# Reading an antibody interface on an LpdD-like chaperone domain

Target, the LpdD-like chaperone-like domain-containing protein of *Ammoniphilus oxalaticus* (possibly one domain of it): MVFDVQKLGDDYVFVITGGKAHIGASATAYYYEDQLQVEGVALPRHKEWELARELALQAAEQLGVTVTVVMGIHVDQASREMIDSIIVFVRQEMNRQLVKVGNASS

Starting binder, an antibody Fv with heavy and light variable domains: VH: QVQLVESGPGLVQPSQSLSITCTVSGFTLAYANIHWVRQSPGKGLEWLGVITFDGEKHYNAAFISRLSITKDNSKSQVFFKMNSLQPNDTAVYYCDRSHTQPRPLDYWGQGTLVTVSA VL: DVLMTQSPLSLPVSLGDQASISCRSSQTLLDSDGNNYLEWYLQKPGQSPKLLIYKASNRYYGVPDRFSGSGSGTDFTLKISRVEAEDLGVYYCFQSLQYPRTFGGGTKLEIK

Predicted complex (target, then binder):
């Protein structure tokens, strides 16, 4: 599992990949009229949309800026237990990355 | 929709402790920083401290010996305690939200007046 | 601690006038990221302070464009191009660069 974090001005892009990765989903969360919004793309036969959406919303709320999450995680014949473990790991790693980014201020 | 509400005792006798509860809604407390600020006629607005999203605390040095901030994310509540109050601690006390970036105090509670009498 | 000094203490105006409020900090508020961590708040009578400007020049949501912030480093200005009745109250500058966070002493905008 790889988290690649890019700053774009004050905003952030997170690229989350694992296994035989292809782009499965992207989600952009942002504030419009002080209300958190999210939009994005879910490619066919990919379930990453809900997790990408969740993580984008979390990061945008916490950081207070626009956040894009691009997700591509593919594991051949993954069991439900393996999928659930991946989700838990990804959520935990997002939390660690948000602490790291939040504490980078001088 | 974002709301912070302070609930405090109103009147406190000298040397006693002050406890204020900040109840929040319309945002996720676990992702937010919550600051405490007071306002008095003699000293204006004073920043007292913050509890960060991950539970770290930073206190103004002038208050660090008598100030404690804690929270319960599951109840959406932040708890402010200050010991050894004196009459010059009479002020309106606010809880305020910030994100981790940008840093402004973008939502304020209505404030609660605390009066310390003789 | 970063000392924040506002001037004037009181600013009497007529409706429709331009108003200008100064804030100076004892240390630079310009961070290595290129942003000035300086905010402006308005407190109307009987209300909590409300955010107007963040990072020196960015208007918060719902703030009319007659409000503008400028400055860098240690010297900052809030301008109101055409004062309206709802603009009356006390304006505070605030630095968010370092702990402790600190406020200016306030500037009261009032009718002549």
């Amino acid at each position: 599992m790889v988290f690649d974090v890019q700053k774009l001005g004050d905003d952030y892009v997170f690229v989350i990949t694992g296994g035989k990765a292809h782009i499965g989903a992207s989600a952009t969360a942002y504030y419009y009229e002080d209300q958190l919004q999210v939009e994005g793309v879910a490619l066919p036969r990919h379930k990453e949309w809900e997790l990408a959406r969740e993580l984008a919303l979390q990061a945008a709320e916490q950081l207070g800026v626009t956040v894009t999450v691009v997700m591509g995680i593919h594991v051949d014949q993954a069991s439900r237990e393996m999928i659930d473990s991946i989700i838990v790991f990804v959520r935990q790693e997002m939390n660690r990355q948000l602490v790291k980014v939040g504490n980078a201020s001088s | 929709q974002v709301q912070l509400v302070e609930s405090g005792p109103g009147l406190v006798q000298p040397s006693q402790s002050l406890s204020i509860t900040c109840t929040v809604s319309g945002f996720t407390l676990a992702y937010a920083n919550i600051h405490w600020v007071r306002q008095s006629p003699g000293k204006g607005l004073e920043w007292l401290g913050v509890i960060t999203f991950d539970g770290e605390k930073h206190y103004n040095a002038a208050f660090i010996s008598r100030l404690s901030i804690t929270k319960d994310n599951s109840k959406s509540q932040v708890f402010f305690k200050m010991n050894s109050l004196q009459p010059n601690d009479t002020a309106v006390y606010y809880c305020d939200r910030s994100h981790t970036q940008p840093r402004p105090l973008d939502y304020w509670g209505q404030g609660t007046l605390v009066t310390v009498s003789a | 601690d970063v000392l924040m000094t506002q001037s004037p203490l009181s600013l009497p105006v007529s409706l429709g006038d331009q108003a200008s409020i100064s804030c100076r900090s004892s240390q630079t508020l310009l961070d290595s990221d290129g942003n000035n961590y300086l905010e402006w708040y308005l407190q109307k009578p009987g209300q909590s302070p409300k955010l107007l400007i963040y990072k020196a020049s960015n208007r918060y949501y719902g703030v009319p464009d007659r409000f503008s912030g400028s400055g860098s480093g240690t010297d900052f200005t809030l301008k109101i191009s055409r004062v309206e009745a709802e603009d009356l109250g006390v304006y505070y500058c605030f630095q968010s660069l370092q702990y402790p966070r600190t406020f200016g002493g306030g500037t009261k905008l009032e009718i002549k």

Residues are numbered sequentially along each chain shown, not by an antibody scheme. Every structure and every outcome here was computed, not measured, so the predicted effects on binding may be mistaken.

The heavy chain made most of the starting contacts. Its CDR-H1 and CDR-H3 loops lay along a helical stretch of the target containing Gln58, Glu61, Gln62 and Leu63, and CDR-H3 continued over the loop at Gly64. Phe53 in CDR-H2 reached Val99 on a second helix. The light chain sat over an acidic edge, where Asn35 and Lys55 met target Asp10 and Tyr61 lay against target Glu33 and Asp34. The site therefore offered greasy patches, exposed backbone and several negative charges. Both heavy-chain and target have a Tyr31, so the chain is always stated.

## 1. Heavy-chain Tyr31 to Phe

The first variant changed heavy-chain Tyr31, in CDR-H1, to Phe, and the mutation was predicted to be deleterious. In the starting design this tyrosine rested against target Gln58, Glu61 and Gln62. The variant's pose was too uncertain to show what the phenylalanine did. Phe keeps the ring and loses only the hydroxyl, so the polar group probably matters among these polar neighbours. The starting design remained the current lead.

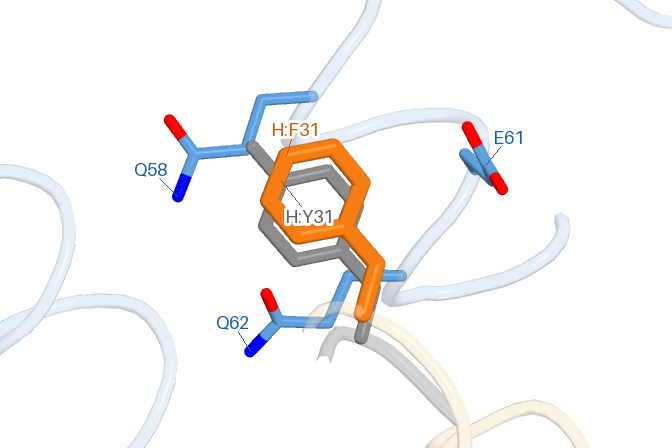
Heavy-chain Tyr31 to Phe, with the old side chain in gray, the new one in orange and target Gln58, Glu61 and Gln62 in blue. In every panel, a dashed line is a polar contact in that particular model; only those that persist from model to model count as bonds in the text.

## 2. Heavy-chain His99 to Arg

Here heavy-chain His99, in CDR-H3, became Arg. This too was predicted to be deleterious. The histidine sat against target Tyr31, Leu63 and Gly64, while its side chain hydrogen-bonded to the backbone of Glu61. No reliable arrangement emerged for the arginine. Its greater length and full positive charge may have suited this enclosed spot poorly, though the model cannot confirm that. The current lead was unchanged.

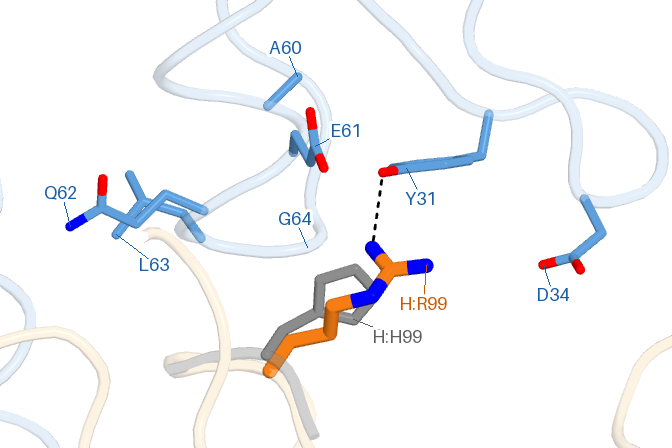
Heavy-chain His99 to Arg, with target Tyr31, Asp34, Ala60, Glu61, Gln62, Leu63 and Gly64.

## 3. Heavy-chain Gln101 to Gly

Heavy-chain Gln101, near the middle of CDR-H3, was replaced by Gly, a mutation predicted to be beneficial. The glutamine had been well connected: its side chain bonded to Tyr12 and to the backbone of Val101 on the target, and its backbone paired with Leu63 and Gly64. Glycine kept only a slight contact with target Gly102, and neighbouring Pro102 of the heavy chain lost its contact with Gly64. In exchange, heavy-chain Arg103 gained a side-chain hydrogen bond to the backbone of Leu63. The contact changes alone do not account for the gain; glycine's small size may have let the loop settle differently. Gly101 was carried forward in the new current lead.

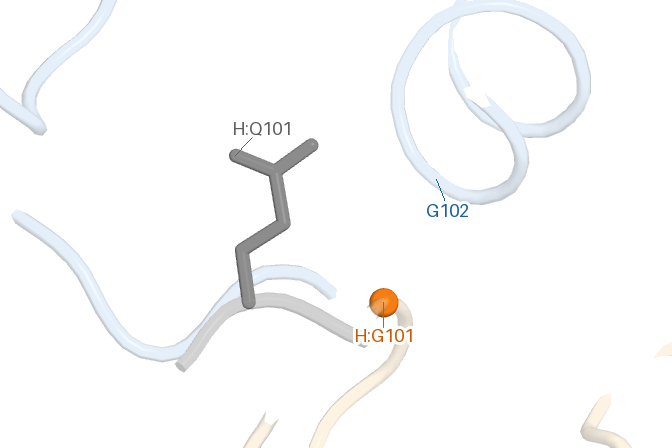
Heavy-chain Gln101 to Gly, with the old binder laid onto the new pose and target Gly102 drawn.

## 4. Heavy-chain Thr28 to Ser and Phe53 to Tyr

This variant paired two heavy-chain mutations, Thr28 to Ser in CDR-H1 and Phe53 to Tyr in CDR-H2. Together they were predicted to be strongly deleterious. Thr28 had bonded to target Glu61 through both its backbone and its side chain, and Phe53 had covered Gln62 and Val99. Neither replacement was placed dependably. One possible reason is that tyrosine brought a polar hydroxyl towards nonpolar Val99, but the test does not separate the two mutations. Neither was kept.

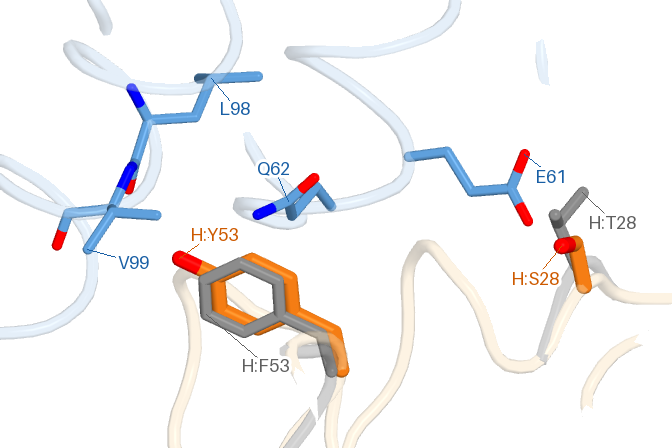
Heavy-chain Thr28 to Ser and Phe53 to Tyr, with the variant laid onto the earlier design's pose and target Glu61, Gln62, Leu98 and Val99 drawn.

## 5. Light-chain Asp31 to Asn

In the light chain, Asp31 of CDR-L1 was changed to Asn, which was predicted to be neutral. The aspartate had only a marginal contact with target Ser105, and the asparagine had no lasting one. Elsewhere, heavy-chain Arg103 picked up a bond to the backbone of Gly64, while light-chain Asp33 came close to target Asp10, two negative charges facing each other. A residue so loosely engaged probably had little to lose. The current lead kept Asp31.

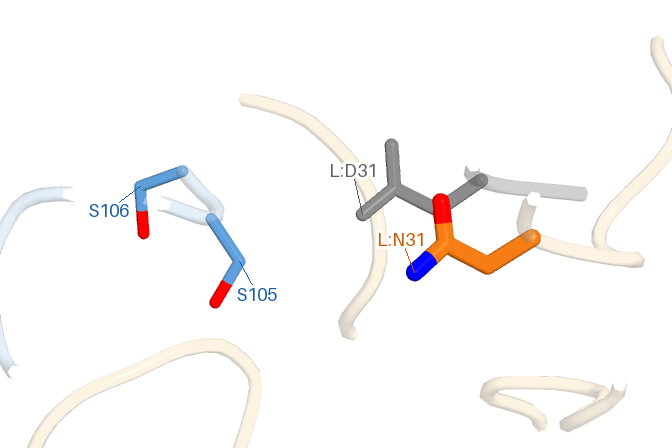
Light-chain Asp31 to Asn, with target Ser105 and Ser106.

## 6. Heavy-chain Tyr107 to Lys

Heavy-chain Tyr107, at the far end of CDR-H3, became Lys, and the mutation was predicted to be beneficial. The tyrosine had both hydrogen-bonded to target Asp34 and lain against it. Lysine replaced those contacts with a salt bridge to the same aspartate, and Arg103 of the heavy chain added a bond to the backbone of Gly64. Opposite charges offer a likely reason for the improvement. Lys107 joined Gly101 in the current lead.

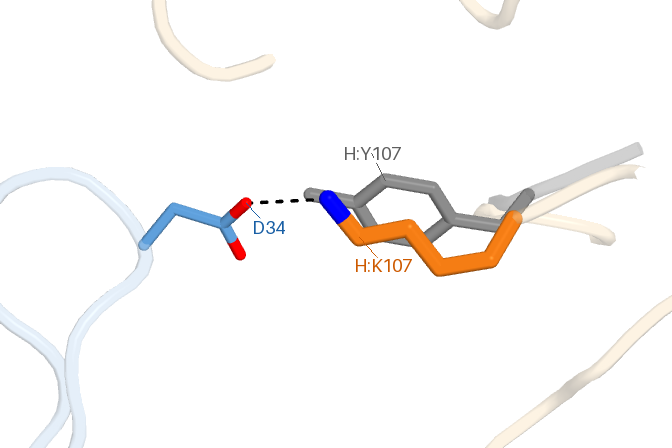
Heavy-chain Tyr107 to Lys, with target Asp34.

## 7. Heavy-chain Asp54 to Ile and Arg103 to Lys

Two heavy-chain mutations were made at once: Asp54 to Ile in CDR-H2 and Arg103 to Lys in CDR-H3. The pair was predicted to be beneficial. Asp54 had only grazed target Val99, whereas Ile54 lay firmly against it, a sensible match of nonpolar side chains. Lys103 kept the bond to the backbone of Leu63 but gave up the one to Gly64. The backbone of heavy-chain Gly101 also paired with that of target Gly102. The better contact at position 54 hints at its value, but the credit cannot be divided. Both mutations entered the current lead, alongside Gly101 and Lys107.

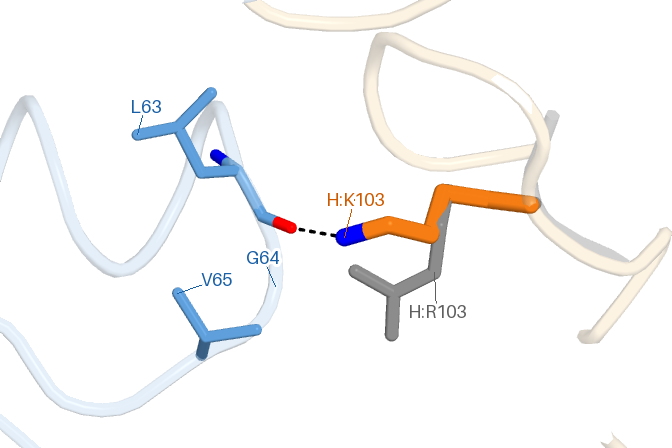
Heavy-chain Arg103 to Lys, with target Leu63, Gly64 and Val65.

## 8. Heavy-chain Thr28 to Ile and Tyr31 to Lys

CDR-H1 now took two mutations, heavy-chain Thr28 to Ile and Tyr31 to Lys, which were jointly predicted to be strongly deleterious. Ile28 lost both hydrogen bonds to target Glu61 and was left with a faint contact. Lys31 touched only Gln62, where the tyrosine had also covered Gln58 and Glu61. The likely cost was lost hydrogen bonding and lost aromatic surface, in shares this variant cannot reveal. The current lead stood.

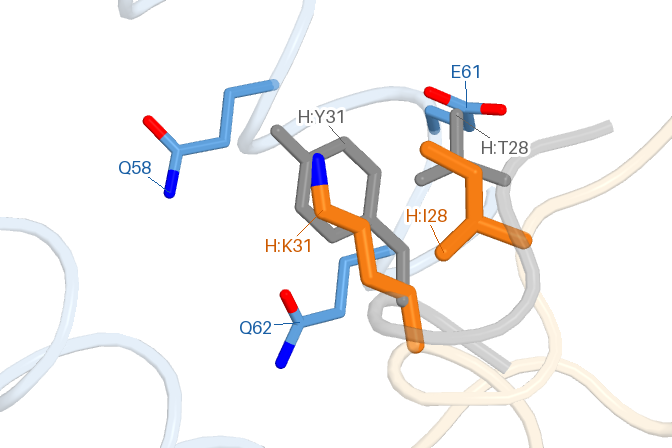
Heavy-chain Thr28 to Ile and Tyr31 to Lys, with target Gln58, Glu61 and Gln62.

## 9. Heavy-chain His99 to Lys and Thr100 to Val

Next, adjacent CDR-H3 residues of the heavy chain were changed, His99 to Lys and Thr100 to Val. The combination was predicted to be strongly deleterious. Lys99 kept the bond to the backbone of Glu61 and even gained one to target Tyr31, but lost contact with Leu63. Val100 kept its backbone pairing with Gln62 and its contact with Gly102, but valine has no hydroxyl, and the side-chain bond to the Gln62 backbone vanished. The backbone pairing of Gly101 with Gly102 went as well. These losses fit the direction of the result, yet so much survived that they hardly explain its size. Neither mutation was adopted.

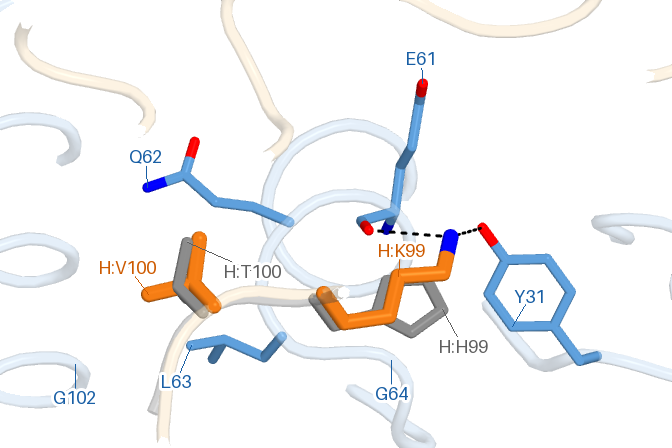
Heavy-chain His99 to Lys and Thr100 to Val, with target Tyr31, Glu61, Gln62, Leu63, Gly64 and Gly102.

## 10. Heavy-chain His99 to Met

With Thr100 left intact, heavy-chain His99 was changed to Met. The mutation was predicted to be strongly deleterious. Histidine had combined contact with target Tyr31, Leu63 and Gly64 with a side-chain bond to the Glu61 backbone. The methionine's placement could not be trusted, but this nonpolar side chain is a poor substitute for that bond, which may be part of the cost. The bond cannot be the whole story, since the preceding lysine variant retained it. His99 stayed in the current lead.

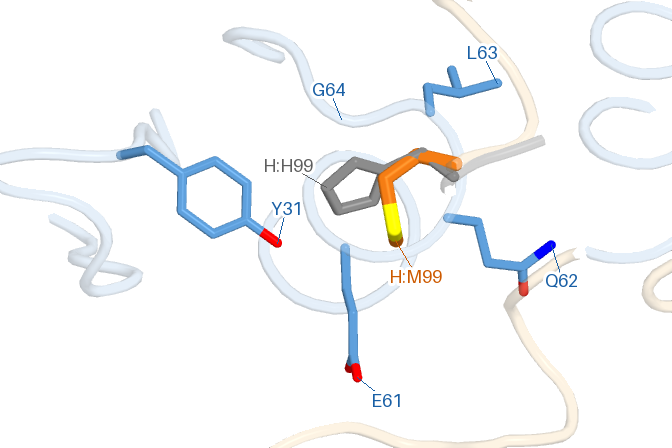
Heavy-chain His99 to Met, with target Tyr31, Glu61, Gln62, Leu63 and Gly64.

## 11. Light-chain Tyr61 to Leu

Light-chain Tyr61, in CDR-L2, became Leu, and this was predicted to be deleterious. Both side chains lay against target Glu33 and Asp34, so the listed contacts do not explain the loss. Leucine lacks the aromatic ring, which may be what counted beside these acidic residues. The current lead retained the tyrosine.

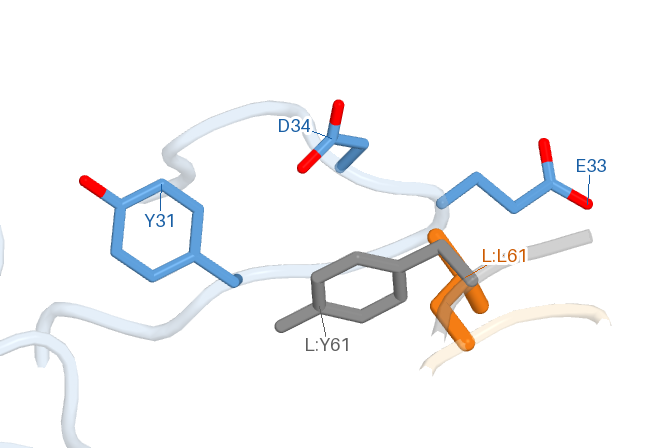
Light-chain Tyr61 to Leu, with target Tyr31, Glu33 and Asp34.

## 12. Heavy-chain Tyr31 to Ile

Heavy-chain Tyr31 was then changed to Ile on its own. The prediction was strongly deleterious. Isoleucine still met target Glu61 and Gln62 but no longer reached Gln58, and a new contact between light-chain Tyr61 and target Tyr31 did not make up for it. A smaller, wholly nonpolar side chain probably could not replace tyrosine's broad ring and hydroxyl. The current lead was kept.

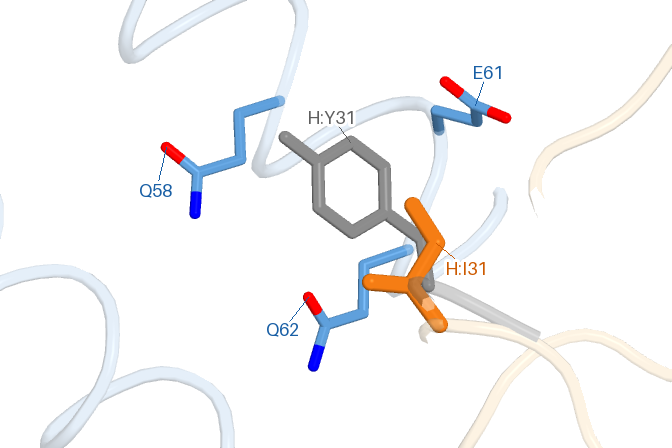
Heavy-chain Tyr31 to Ile, with target Gln58, Glu61 and Gln62.

## 13. Heavy-chain Phe27 to Tyr

The mutation of heavy-chain Phe27 to Tyr, at the start of CDR-H1, was predicted to be strongly deleterious. Both residues made only a light contact with target Glu61, so nothing at the interface explains so large an effect. The added hydroxyl is the only chemical difference, but how it might do harm is not visible. Phe27 remained in the current lead.

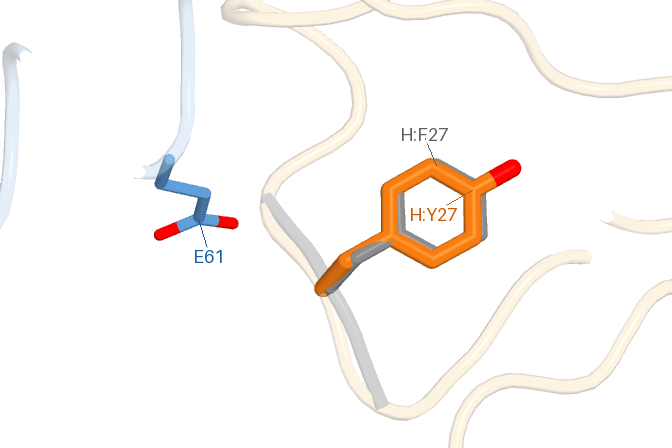
Heavy-chain Phe27 to Tyr, with target Glu61.

## 14. Heavy-chain Thr28 to Ile

This variant took heavy-chain Thr28 to Ile without any change at Tyr31, and was predicted to be deleterious. The backbone bond to target Glu61 survived, but the side-chain bond did not, because isoleucine has no polar group to form one. That loss is the likeliest reason. The predicted harm was less severe than when Tyr31 was also changed to Lys, which suggests that the lysine added a cost of its own. Thr28 was retained.

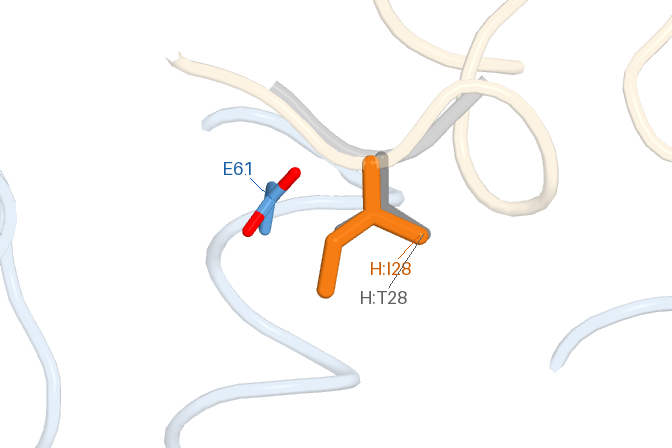
Heavy-chain Thr28 to Ile, with target Glu61.

## 15. Heavy-chain Tyr31 to Phe and Thr100 to Asp

Heavy-chain Tyr31 to Phe returned, now joined by Thr100 to Asp, and the pair was predicted to be strongly deleterious. Phe31 kept the tyrosine's contacts with target Gln58, Glu61 and Gln62. Asp100 held on to its backbone pairing with Gln62 but lost the side-chain bond to that residue's backbone and its contacts with Gln62 and Gly102. Gly101 also lost its pairing with Gly102. The visible damage thus centred on the aspartate, whose negative charge may have been unwelcome, though Phe31 could have contributed. The current lead did not change.

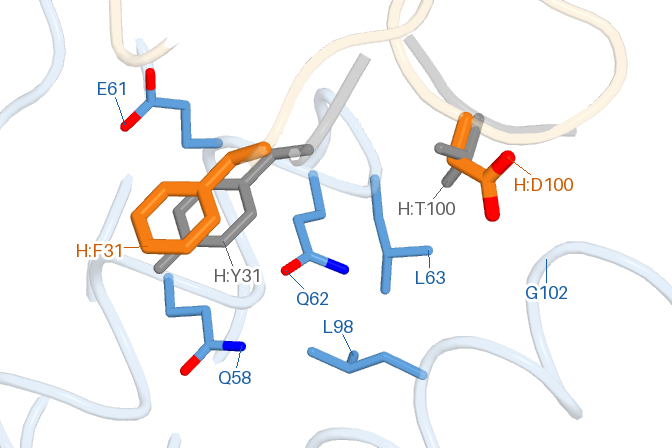
Heavy-chain Tyr31 to Phe and Thr100 to Asp, with target Gln58, Glu61, Gln62, Leu63, Leu98 and Gly102.

## 16. Light-chain Tyr61 to Phe and Leu97 to Ile

Two light-chain mutations, Tyr61 to Phe in CDR-L2 and Leu97 to Ile in CDR-L3, were together predicted to be neutral. Phe61 stayed against target Glu33 and Asp34 and also touched target Tyr31. Position 97 made the same weak contact with Ser106 either way. Keeping an aromatic ring at position 61 probably preserved what mattered there, although a pair can hide opposing effects. The current lead kept its original residues.

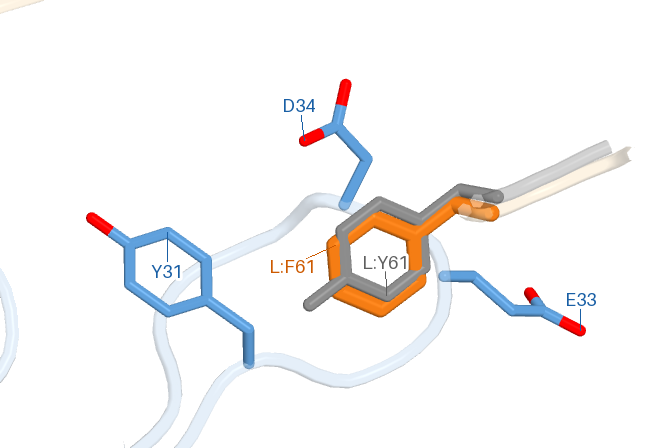
Light-chain Tyr61 to Phe, with target Tyr31, Glu33 and Asp34.

## 17. Heavy-chain Tyr31 to Gln

Heavy-chain Tyr31 was changed to Gln, and the prediction was strongly deleterious. The glutamine side chain formed a hydrogen bond to the backbone of target Gln58, but otherwise rested only on Gln62, leaving Glu61 uncovered. One new polar contact apparently did not repay the loss of the aromatic ring. Tyr31 stayed.

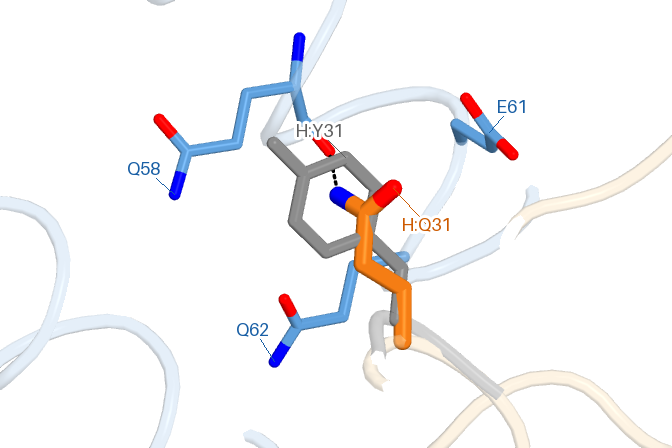
Heavy-chain Tyr31 to Gln, with target Gln58, Glu61 and Gln62.

## The final design

The best design overall was the lead established by variant 7. It carried four heavy-chain mutations, Gln101 to Gly, Tyr107 to Lys, Asp54 to Ile and Arg103 to Lys, and was predicted to bind far better than the start.

Final binder: VH: QVQLVESGPGLVQPSQSLSITCTVSGFTLAYANIHWVRQSPGKGLEWLGVITFIGEKHYNAAFISRLSITKDNSKSQVFFKMNSLQPNDTAVYYCDRSHTGPKPLDKWGQGTLVTVSA VL: DVLMTQSPLSLPVSLGDQASISCRSSQTLLDSDGNNYLEWYLQKPGQSPKLLIYKASNRYYGVPDRFSGSGSGTDFTLKISRVEAEDLGVYYCFQSLQYPRTFGGGTKLEIK

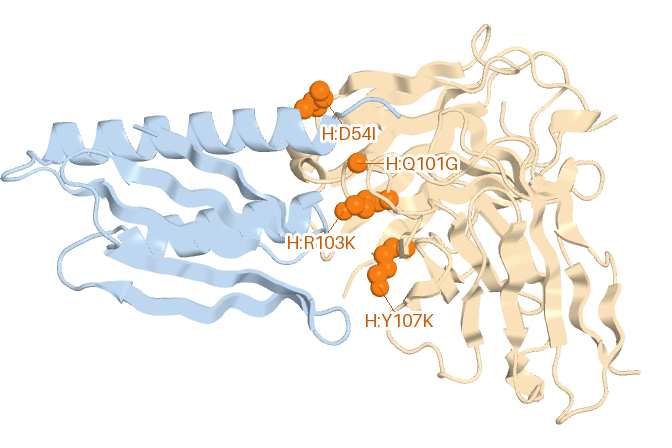
The whole final complex, with the target in pale blue, the binder in pale orange and the side chains that differ from the start as orange spheres.

## What this target wants from a binder

The predictions favor a heavy chain that carries most of the interface. At position 31 they favor tyrosine: Phe, Ile and Gln were each predicted to be worse alone, and Lys failed in a pair. Both ring and hydroxyl seem to matter. At position 99 histidine was preferred to Arg and Met, while Lys was tried only alongside another mutation. Neither a positive charge nor a greasy chain looks like a safe substitute.

Thr28 is best left able to hydrogen-bond to target Glu61 through its side chain; Ile cannot do so, and Ser remains unresolved because it was tested with Phe53 to Tyr. Phe27 should stay as it is, for reasons the contacts do not show. Thr100 appears useful for its bond to the Gln62 backbone, but Val and Asp were tested only in pairs.

Three features accompanied the predicted gains: a small glycine at 101, a positive lysine at 107 facing target Asp34, and the pair of Ile54 against Val99 with Lys103 bonded to the Leu63 backbone. The separate value of those last two is unknown.

On the light chain, an aromatic residue at 61 is favored beside Glu33 and Asp34, with Leu predicted to be worse. Asn35 and Lys55 suit acidic Asp10 in principle, but neither was tested. Position 31 of the light chain tolerated Asn and looks like a freer place for change.

The main things to avoid are trading away the aromatic ring at heavy-chain 31, removing side chains that bond to the target's backbone, and assuming that a mutation which preserves the visible contacts will also preserve predicted binding.